Student: The target is the bulb-type lectin domain of the Arabidopsis thaliana G-type lectin S-receptor-like serine/threonine-protein kinase At5g35370.

Target sequence: TASNLRFVDSSKGAFLLSRNSIFKAGLFSPGGDDSSTGFYFSVVHVDSGSTIWSSNRDSPVSSSGTMNLTPQGISVIEDGKSQIPVWSTPVLASPVKSLRLTDAGNLLLLDHLNVSLWESFD

Starting antibody Fv, numbered sequentially along each chain: VH: QVQLVQSGAEVKKPGASVKVSCKASGYKVTSHVMEWVRQAPRQGLEWMGEIFPFINFTRLNQKFKDRVTMTRDTSTSTVYMELSSLRSEDTAVYYCARENDFGAFAYWGQGTLVTVSS VL: DIVMTQTPLSLSVTPGQPASISCRSSQSLLHLGYGTFLYWYLHKPGQPPQLLIYEASNRASGVPDRFSGSGSGTDFTLKISRVEAEDVGVYYCMQNLQLPRTFGGGTKVEIK

In silico complex, binder last:
Amino acid sequence: TASNLRFVDSSKGAFLLSRNSIFKAGLFSPGGDDSSTGFYFSVVHVDSGSTIWSSNRDSPVSSSGTMNLTPQGISVIEDGKSQIPVWSTPVLASPVKSLRLTDAGNLLLLDHLNVSLWESFD
Amino acid sequence: QVQLVQSGAEVKKPGASVKVSCKASGYKVTSHVMEWVRQAPRQGLEWMGEIFPFINFTRLNQKFKDRVTMTRDTSTSTVYMELSSLRSEDTAVYYCARENDFGAFAYWGQGTLVTVSS
Amino acid sequence: DIVMTQTPLSLSVTPGQPASISCRSSQSLLHLGYGTFLYWYLHKPGQPPQLLIYEASNRASGVPDRFSGSGSGTDFTLKISRVEAEDVGVYYCMQNLQLPRTFGGGTKVEIK
Repeated sequence: TASNLRFVDSSKGAFLLSRNSIFKAGLFSPGGDDSSTGFYFSVVHVDSGSTIWSSNRDSPVSSSGTMNLTPQGISVIEDGKSQIPVWSTPVLASPVKSLRLTDAGNLLLLDHLNVSLWESFD
Repeated sequence: QVQLVQSGAEVKKPGASVKVSCKASGYKVTSHVMEWVRQAPRQGLEWMGEIFPFINFTRLNQKFKDRVTMTRDTSTSTVYMELSSLRSEDTAVYYCARENDFGAFAYWGQGTLVTVSS
Repeated sequence: DIVMTQTPLSLSVTPGQPASISCRSSQSLLHLGYGTFLYWYLHKPGQPPQLLIYEASNRASGVPDRFSGSGSGTDFTLKISRVEAEDVGVYYCMQNLQLPRTFGGGTKVEIK
């Protein structure tokens, strides 16, 4: 069975909130703008709406796009289209066990020993 | 291995300002939140505020918000706390502390004594 | 502000004997998504504070297993199963659920 985060539209599956509630991670449309500007997998400062980090800067997806978390990492895919991601993390040294959004706004991919395999602040 | 080293003790007059530095080593200063806590003589610990060094964002204890400024210089791995309009009750030891991923203040600087006397 | 009340204000303990410190918050420290935002610190003379317990019950790295934390909601306890000379200092609880972060008033632990 897949160990992916839920990305189905009934609930935005990859929505994370940092412990201090200051940052959120998910597929978002830039603050205040029309949703026609597209969606980005990003980390956002909740109170201001400012984007701290974004994965698919030049390749937004529609509201039907998905973010997929697998043992190979993160991929962002336009739903119902090509299986080729618009963005993905690089090849990682070992399988991903978990995804964490820190209180500083850093997004981490961790292995089974909680060792960081990839981070957004790089 | 994580180490926070603060600037030395200071003596100030009422109405002046003090700027305390906290130099981080053993990690990237941008990767964690830095906290500031003080302790006045014979009193407990008091939280002053925090800085998010990557985005240069601060959240301050409302008691101090008009008098405290927190800044950072990522090139030197240093964060700063400046307290202005000093009063005798601001005499205290000032600590920086790094937050970990569980909201705990896991690493602390050695403390900086600030004495405000007329 | 969340008020943190510690009892007792001081303890004098024979080496090898247990000690227990209470911390009560003015409102629940439970966050439904992340657990309980209660932390314990030890402030030894001449040293900066050090983290003992995070999220009410988890020992920080390097903290001996004679230290344990428990409690939920608004009532929390730090226990030292066998007090040693190195445990002398002032113990503080802290909440990190809301701004401002607030500490208890401290509990001084001394050896008889």

All structures and binding outcomes here are predicted, not measured.

What does the first trial, heavy-chain H32L/N100H with light-chain E55W, do?

Tutor: Heavy-chain H32 grazes target A104, heavy-chain N100 has no lasting contact, and light-chain E55 forms a salt bridge with target R19. The modelled interaction gets weaker. The tryptophan only brushes target R100 and N114, and the pose shifts. Losing an acid near two arginines may be responsible, though no swap is isolated.

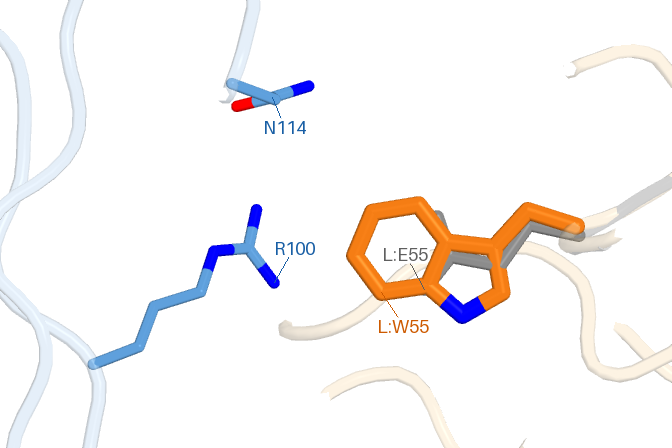
Light-chain E55W near target R100 and N114, with the old binder overlaid on the new pose, the old side chain gray, the new orange and target residues blue. Here and below, any dashes link polar atoms that lie close in one sampled model; the discussion ignores those that don't recur across predictions.

Student: What about heavy-chain H32I/I55L/G103T on the starting design?

Tutor: H32 grazes target A104, I55 rests against target F23 and I52, and G103 skims target R19 and D103. The ranking hardly moves. Leucine keeps both hydrophobic partners, as might be expected of an isomer, while the other two positions offer little contact.

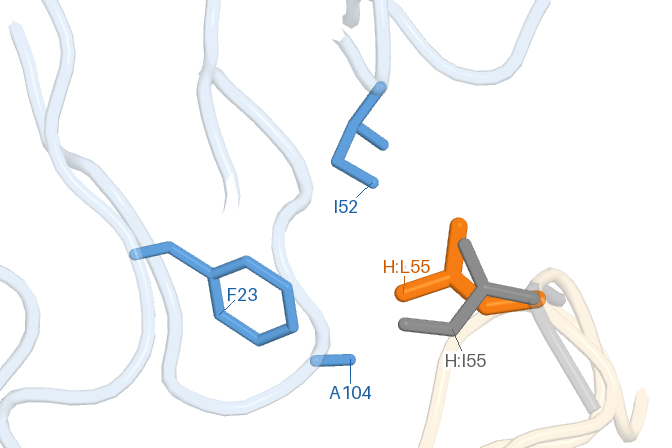
Heavy-chain I55L with target F23, I52 and A104.

Student: And heavy-chain T30M/V33L/R59V?

Tutor: T30 brushes target F121, V33 sits against target D103 and A104, and R59 leans on target I22. The modelled interface is about as good as before, so the start remains the running best. Leucine retains only target D103, valine scarcely reaches target I22, and methionine's extra length adds no packing.

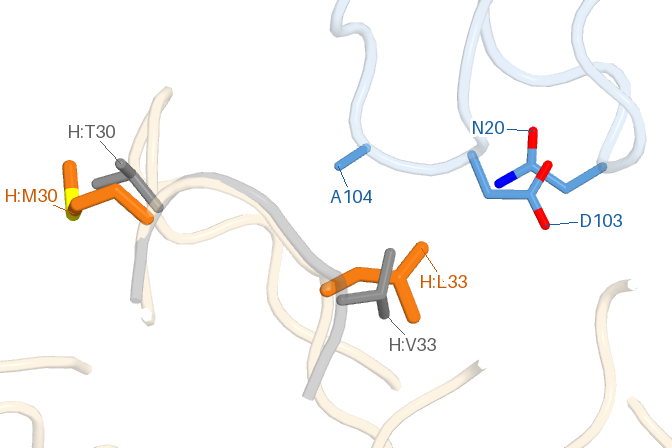
Heavy-chain T30M/V33L with target N20, D103 and A104.

Student: How does heavy-chain T30G/F102D/G103D fare?

Tutor: All three touch the target lightly: T30 at F121, F102 at R19 and R100, and G103 at R19 and D103. This variant ranks lower. The aspartate at 103 pairs with target R19 but lies near target D103, the one at 102 finds no partner, and heavy-chain D101 loses its bridge to target R100. Repulsion may offset the new attraction.

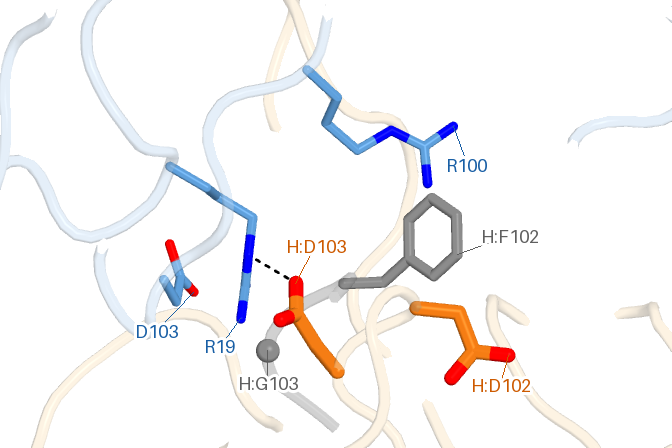
Heavy-chain F102D/G103D with target R19, R100 and D103.

Student: What happens with heavy-chain S31K/F52I and light-chain G33I?

Tutor: Heavy-chain S31 skims target A104 and F121, heavy-chain F52 lies against target I22 and F23, and light-chain G33 has no stable partner. The modelled interaction gets much stronger, making this the running best. Lysine bridges to target E119 and D122 and rests on F121. Heavy-chain I52 keeps the phenylalanine's partners, and light-chain I33 reaches target L16. Two small residues giving way to ones that reach the target probably helps, but the credit cannot be divided.

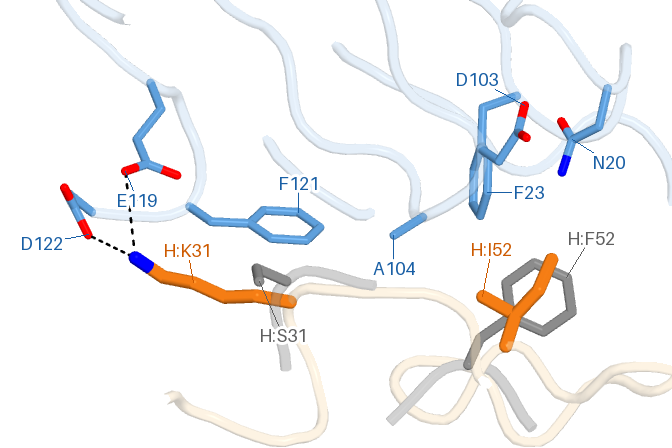
Heavy-chain S31K/F52I with target F23, E119, F121 and D122.

Student: On that new background, what does light-chain Y34E do alone?

Tutor: Y34 hydrogen-bonds to the backbone of target L17 and L101 and nestles against S18, R19 and R100. The swap is predicted to destabilize the complex. Glutamate contacts target S3, N4 and R19 and bridges to R6, but both of those backbone bonds disappear. The salt bridge apparently cannot replace the tyrosine's fit.

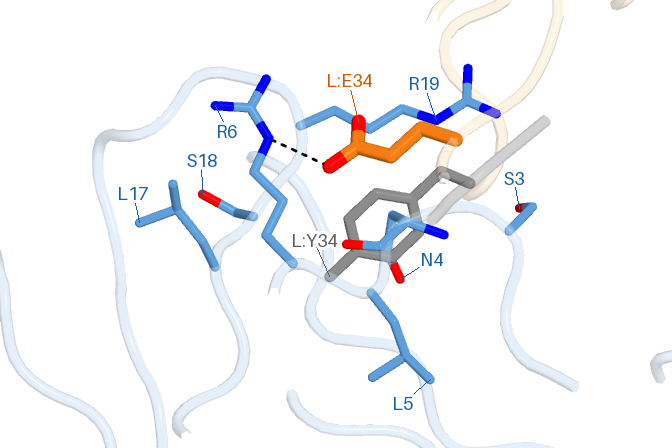
Light-chain Y34E with target S3, N4, R6, L17 and R19.

Student: And heavy-chain F102E alone?

Tutor: In the running best, F102 lies against target R100, L110 and N114. The modelled interaction is essentially unchanged. Glutamate forms a salt bridge with target R100, which plausibly makes up for the lost packing. The swap is not kept.

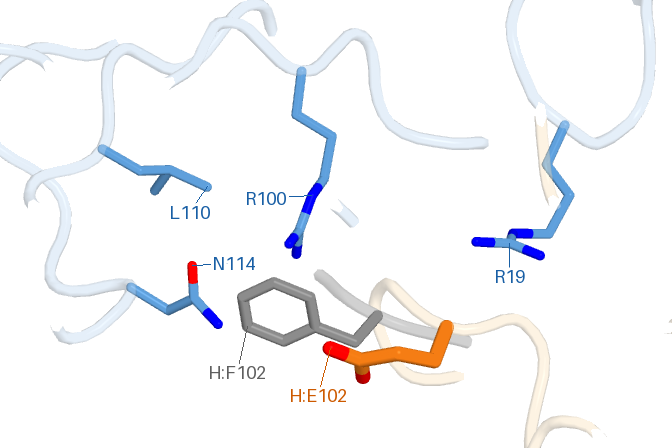
Heavy-chain F102E with target R19, R100, L110 and N114.

Student: How about heavy-chain H32Y/F57L with light-chain F37L?

Tutor: Heavy-chain H32 grazes target A104, heavy-chain F57 contacts target I22, and light-chain F37 contacts target R19. The modelled interface improves slightly, and this becomes the running best. Each new residue keeps the same partner, while heavy-chain R59 loses a hydrogen bond to the target N20 backbone. The contacts do not explain the gain.

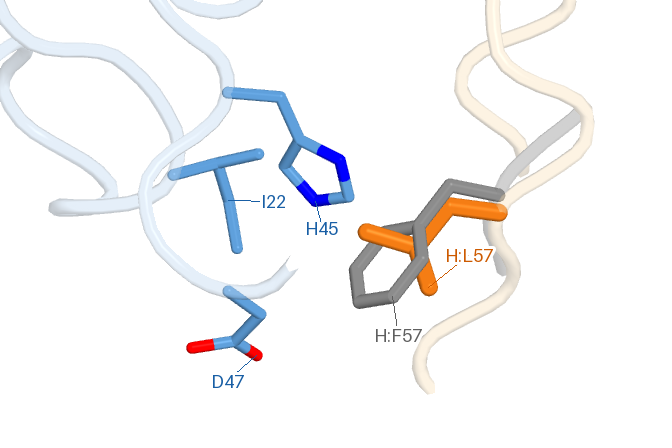
Heavy-chain F57L with target I22, H45 and D47.

Student: What comes of heavy-chain R59L/E99D with light-chain I33W?

Tutor: Heavy-chain R59 touches target I22, close to the like-charged R19. Heavy-chain E99 bridges to target R19 beside target D103, and light-chain I33 touches target L16. The variant ranks about level and is not kept. Tryptophan adds target L5 and a hydrogen bond to the L99 backbone, but the shorter aspartate loses the salt bridge. Gains and losses may cancel.

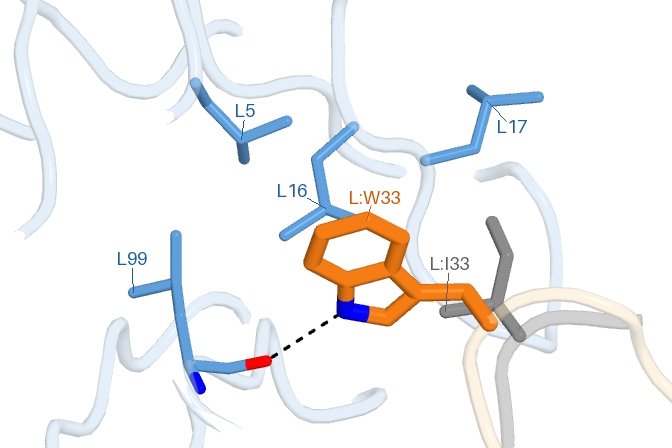
Light-chain I33W with target L5, L16, L17 and L99.

Student: And heavy-chain R59S/E99K with light-chain N96K?

Tutor: Heavy-chain R59 touches target I22, while heavy-chain E99 and light-chain N96 hold target R19 through a salt bridge and hydrogen bonds. The modelled interface deteriorates sharply. Both lysines pair with target D103 instead, and serine loses contact. Replacing two partners of an arginine with positive charges probably costs more than the new bridges return.

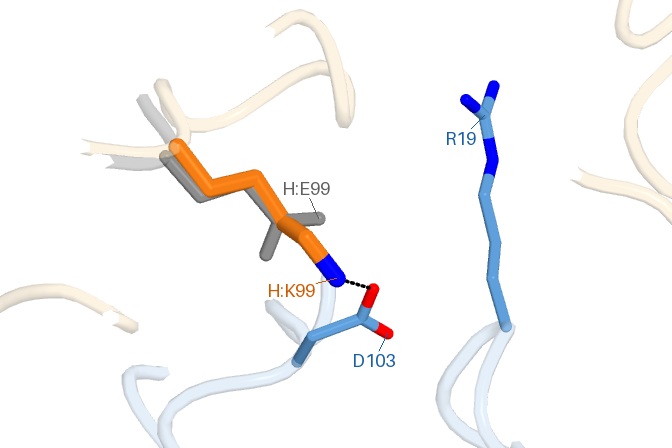
Heavy-chain E99K with target R19 and D103.

Student: What does light-chain R101Y do by itself?

Tutor: R101 sits near target R19, positive beside positive. The swap is predicted to stabilize the complex slightly and joins the running best. Tyrosine hydrogen-bonds to target R19, although light-chain N96 gives up one bond to it. Exchanging repulsion for a neutral polar partner is the likely benefit.

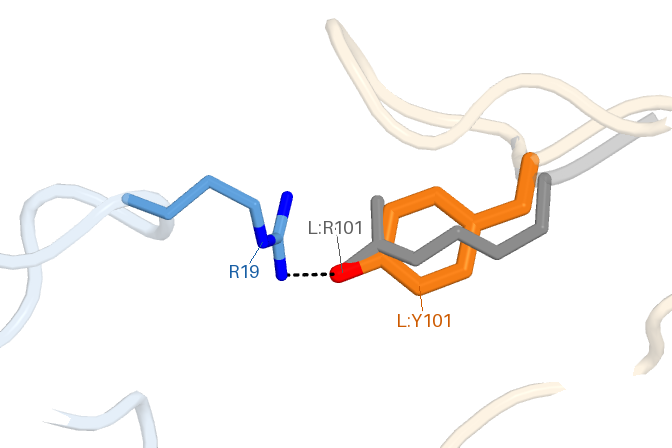
Light-chain R101Y with target R19.

Student: How does heavy-chain I52Y/R59H with light-chain Y101E compare?

Tutor: Heavy-chain I52 contacts target I22 and F23, heavy-chain R59 shares target I22, and light-chain Y101 bonds to target R19. It ranks lower than the running best. The new tyrosine leaves target F23 for N20 and D103, histidine stays on target I22, and glutamate finds no steady partner. Heavy-chain E99 also loses its bridge, so a looser hold on target R19 may contribute.

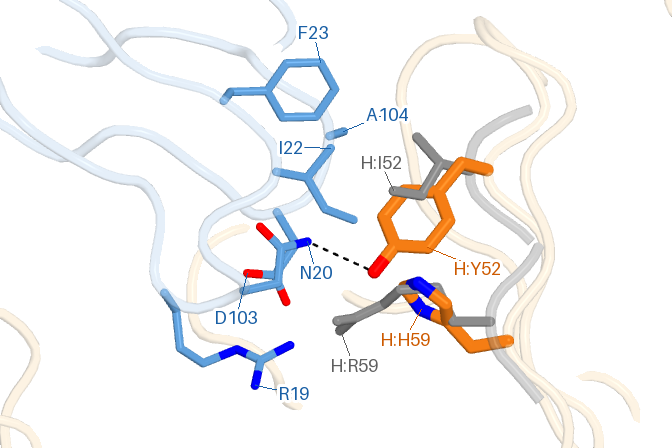
Heavy-chain I52Y/R59H with target N20, I22, F23 and D103.

Student: What about heavy-chain K31A/I52F with light-chain L37Q?

Tutor: Heavy-chain K31 bridges to target E119 and rests on F121, heavy-chain I52 contacts target I22 and F23, and light-chain L37 touches target R19. Predicted stability stays about the same. All three replacements keep the packing, though the lysine's bridge goes, suggesting it is dispensable. Heavy-chain E99 loses its bridge too, perhaps offset by new light-chain contacts with target R19.

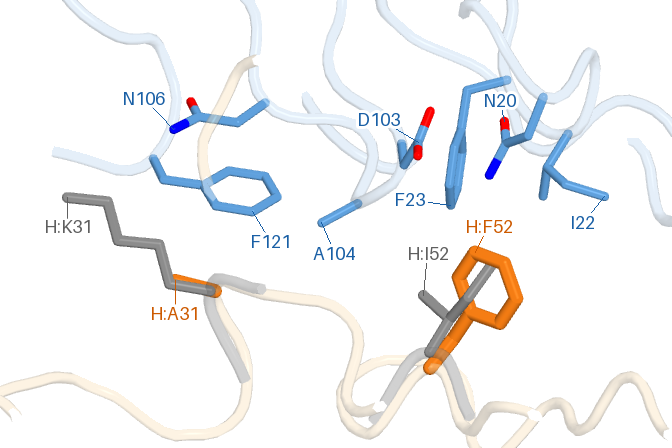
Heavy-chain K31A/I52F with target I22, F23 and F121.

Student: And heavy-chain K31T/F54Y/F102E?

Tutor: K31 meets target E119 and F121, F54 meets target I52 and F121, and F102 meets target R100, L110 and N114. The modelled interaction holds roughly steady. Threonine keeps target F121, tyrosine keeps both partners, and glutamate lies against target R100. Light-chain I33 loses target L16, so that contact also seems optional.

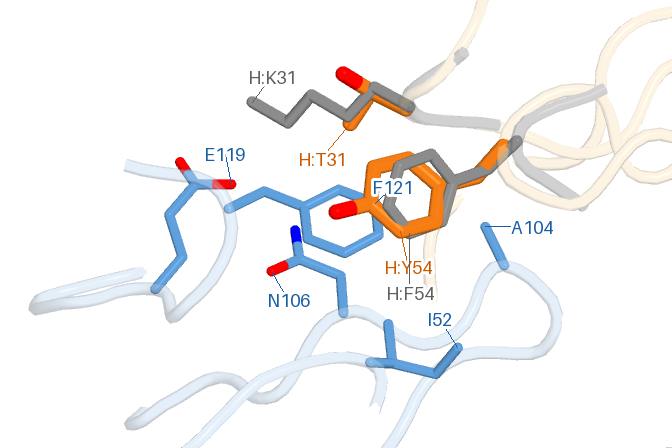
Heavy-chain K31T/F54Y with target I52, E119 and F121.

Student: Which design ranks highest overall?

Tutor: The one carrying heavy-chain S31K/H32Y/F52I/F57L and light-chain G33I/F37L/R101Y. It ranks far above the start, and its interface is confidently predicted.

Its sequence: VH: QVQLVQSGAEVKKPGASVKVSCKASGYKVTKYVMEWVRQAPRQGLEWMGEIIPFINLTRLNQKFKDRVTMTRDTSTSTVYMELSSLRSEDTAVYYCARENDFGAFAYWGQGTLVTVSS VL: DIVMTQTPLSLSVTPGQPASISCRSSQSLLHLIYGTLLYWYLHKPGQPPQLLIYEASNRASGVPDRFSGSGSGTDFTLKISRVEAEDVGVYYCMQNLQLPYTFGGGTKVEIK

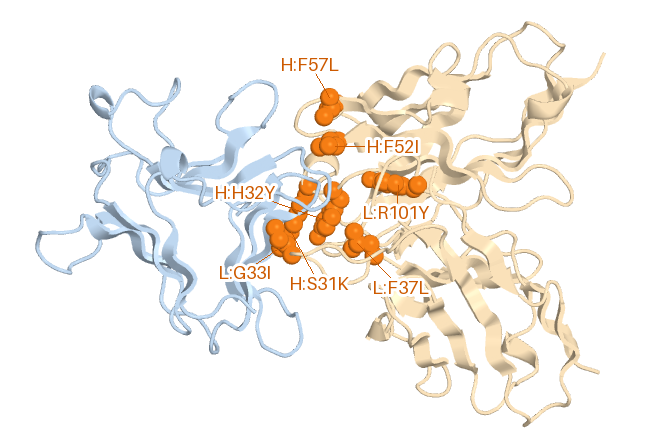
The whole final complex, with the target pale blue, the binder pale orange and side chains that differ from the start as orange spheres.

Student: So what does this target want from a binder?

Tutor: The predictions favor surrounding target R19 with complementary partners: glutamate at heavy-chain 99 and neutral hydrogen-bonding residues at light-chain 96 and 101. They also favor tyrosine at light-chain 34, bonding to the target backbone. Target R100 pairs with light-chain E55 and accepts either phenylalanine or glutamate at heavy-chain 102.

Hydrophobic side chains at heavy-chain 52, 55 and 57 cover the patch around target I22 and F23, while an aromatic at heavy-chain 54 meets target I52 and F121. A bulky hydrophobic residue at light-chain 33 reaches target L16 and features in the largest gain, though its share is unknown. Heavy-chain 31 appears tolerant.

The predictions disfavor positive charge beside target R19 and glutamate at light-chain 34. On the less direct evidence of combined swaps, they also disfavor tryptophan at light-chain 55 and an extra acid beside target D103. A new salt bridge is no guarantee of a stronger modelled interaction when it displaces a well-fitted set of contacts.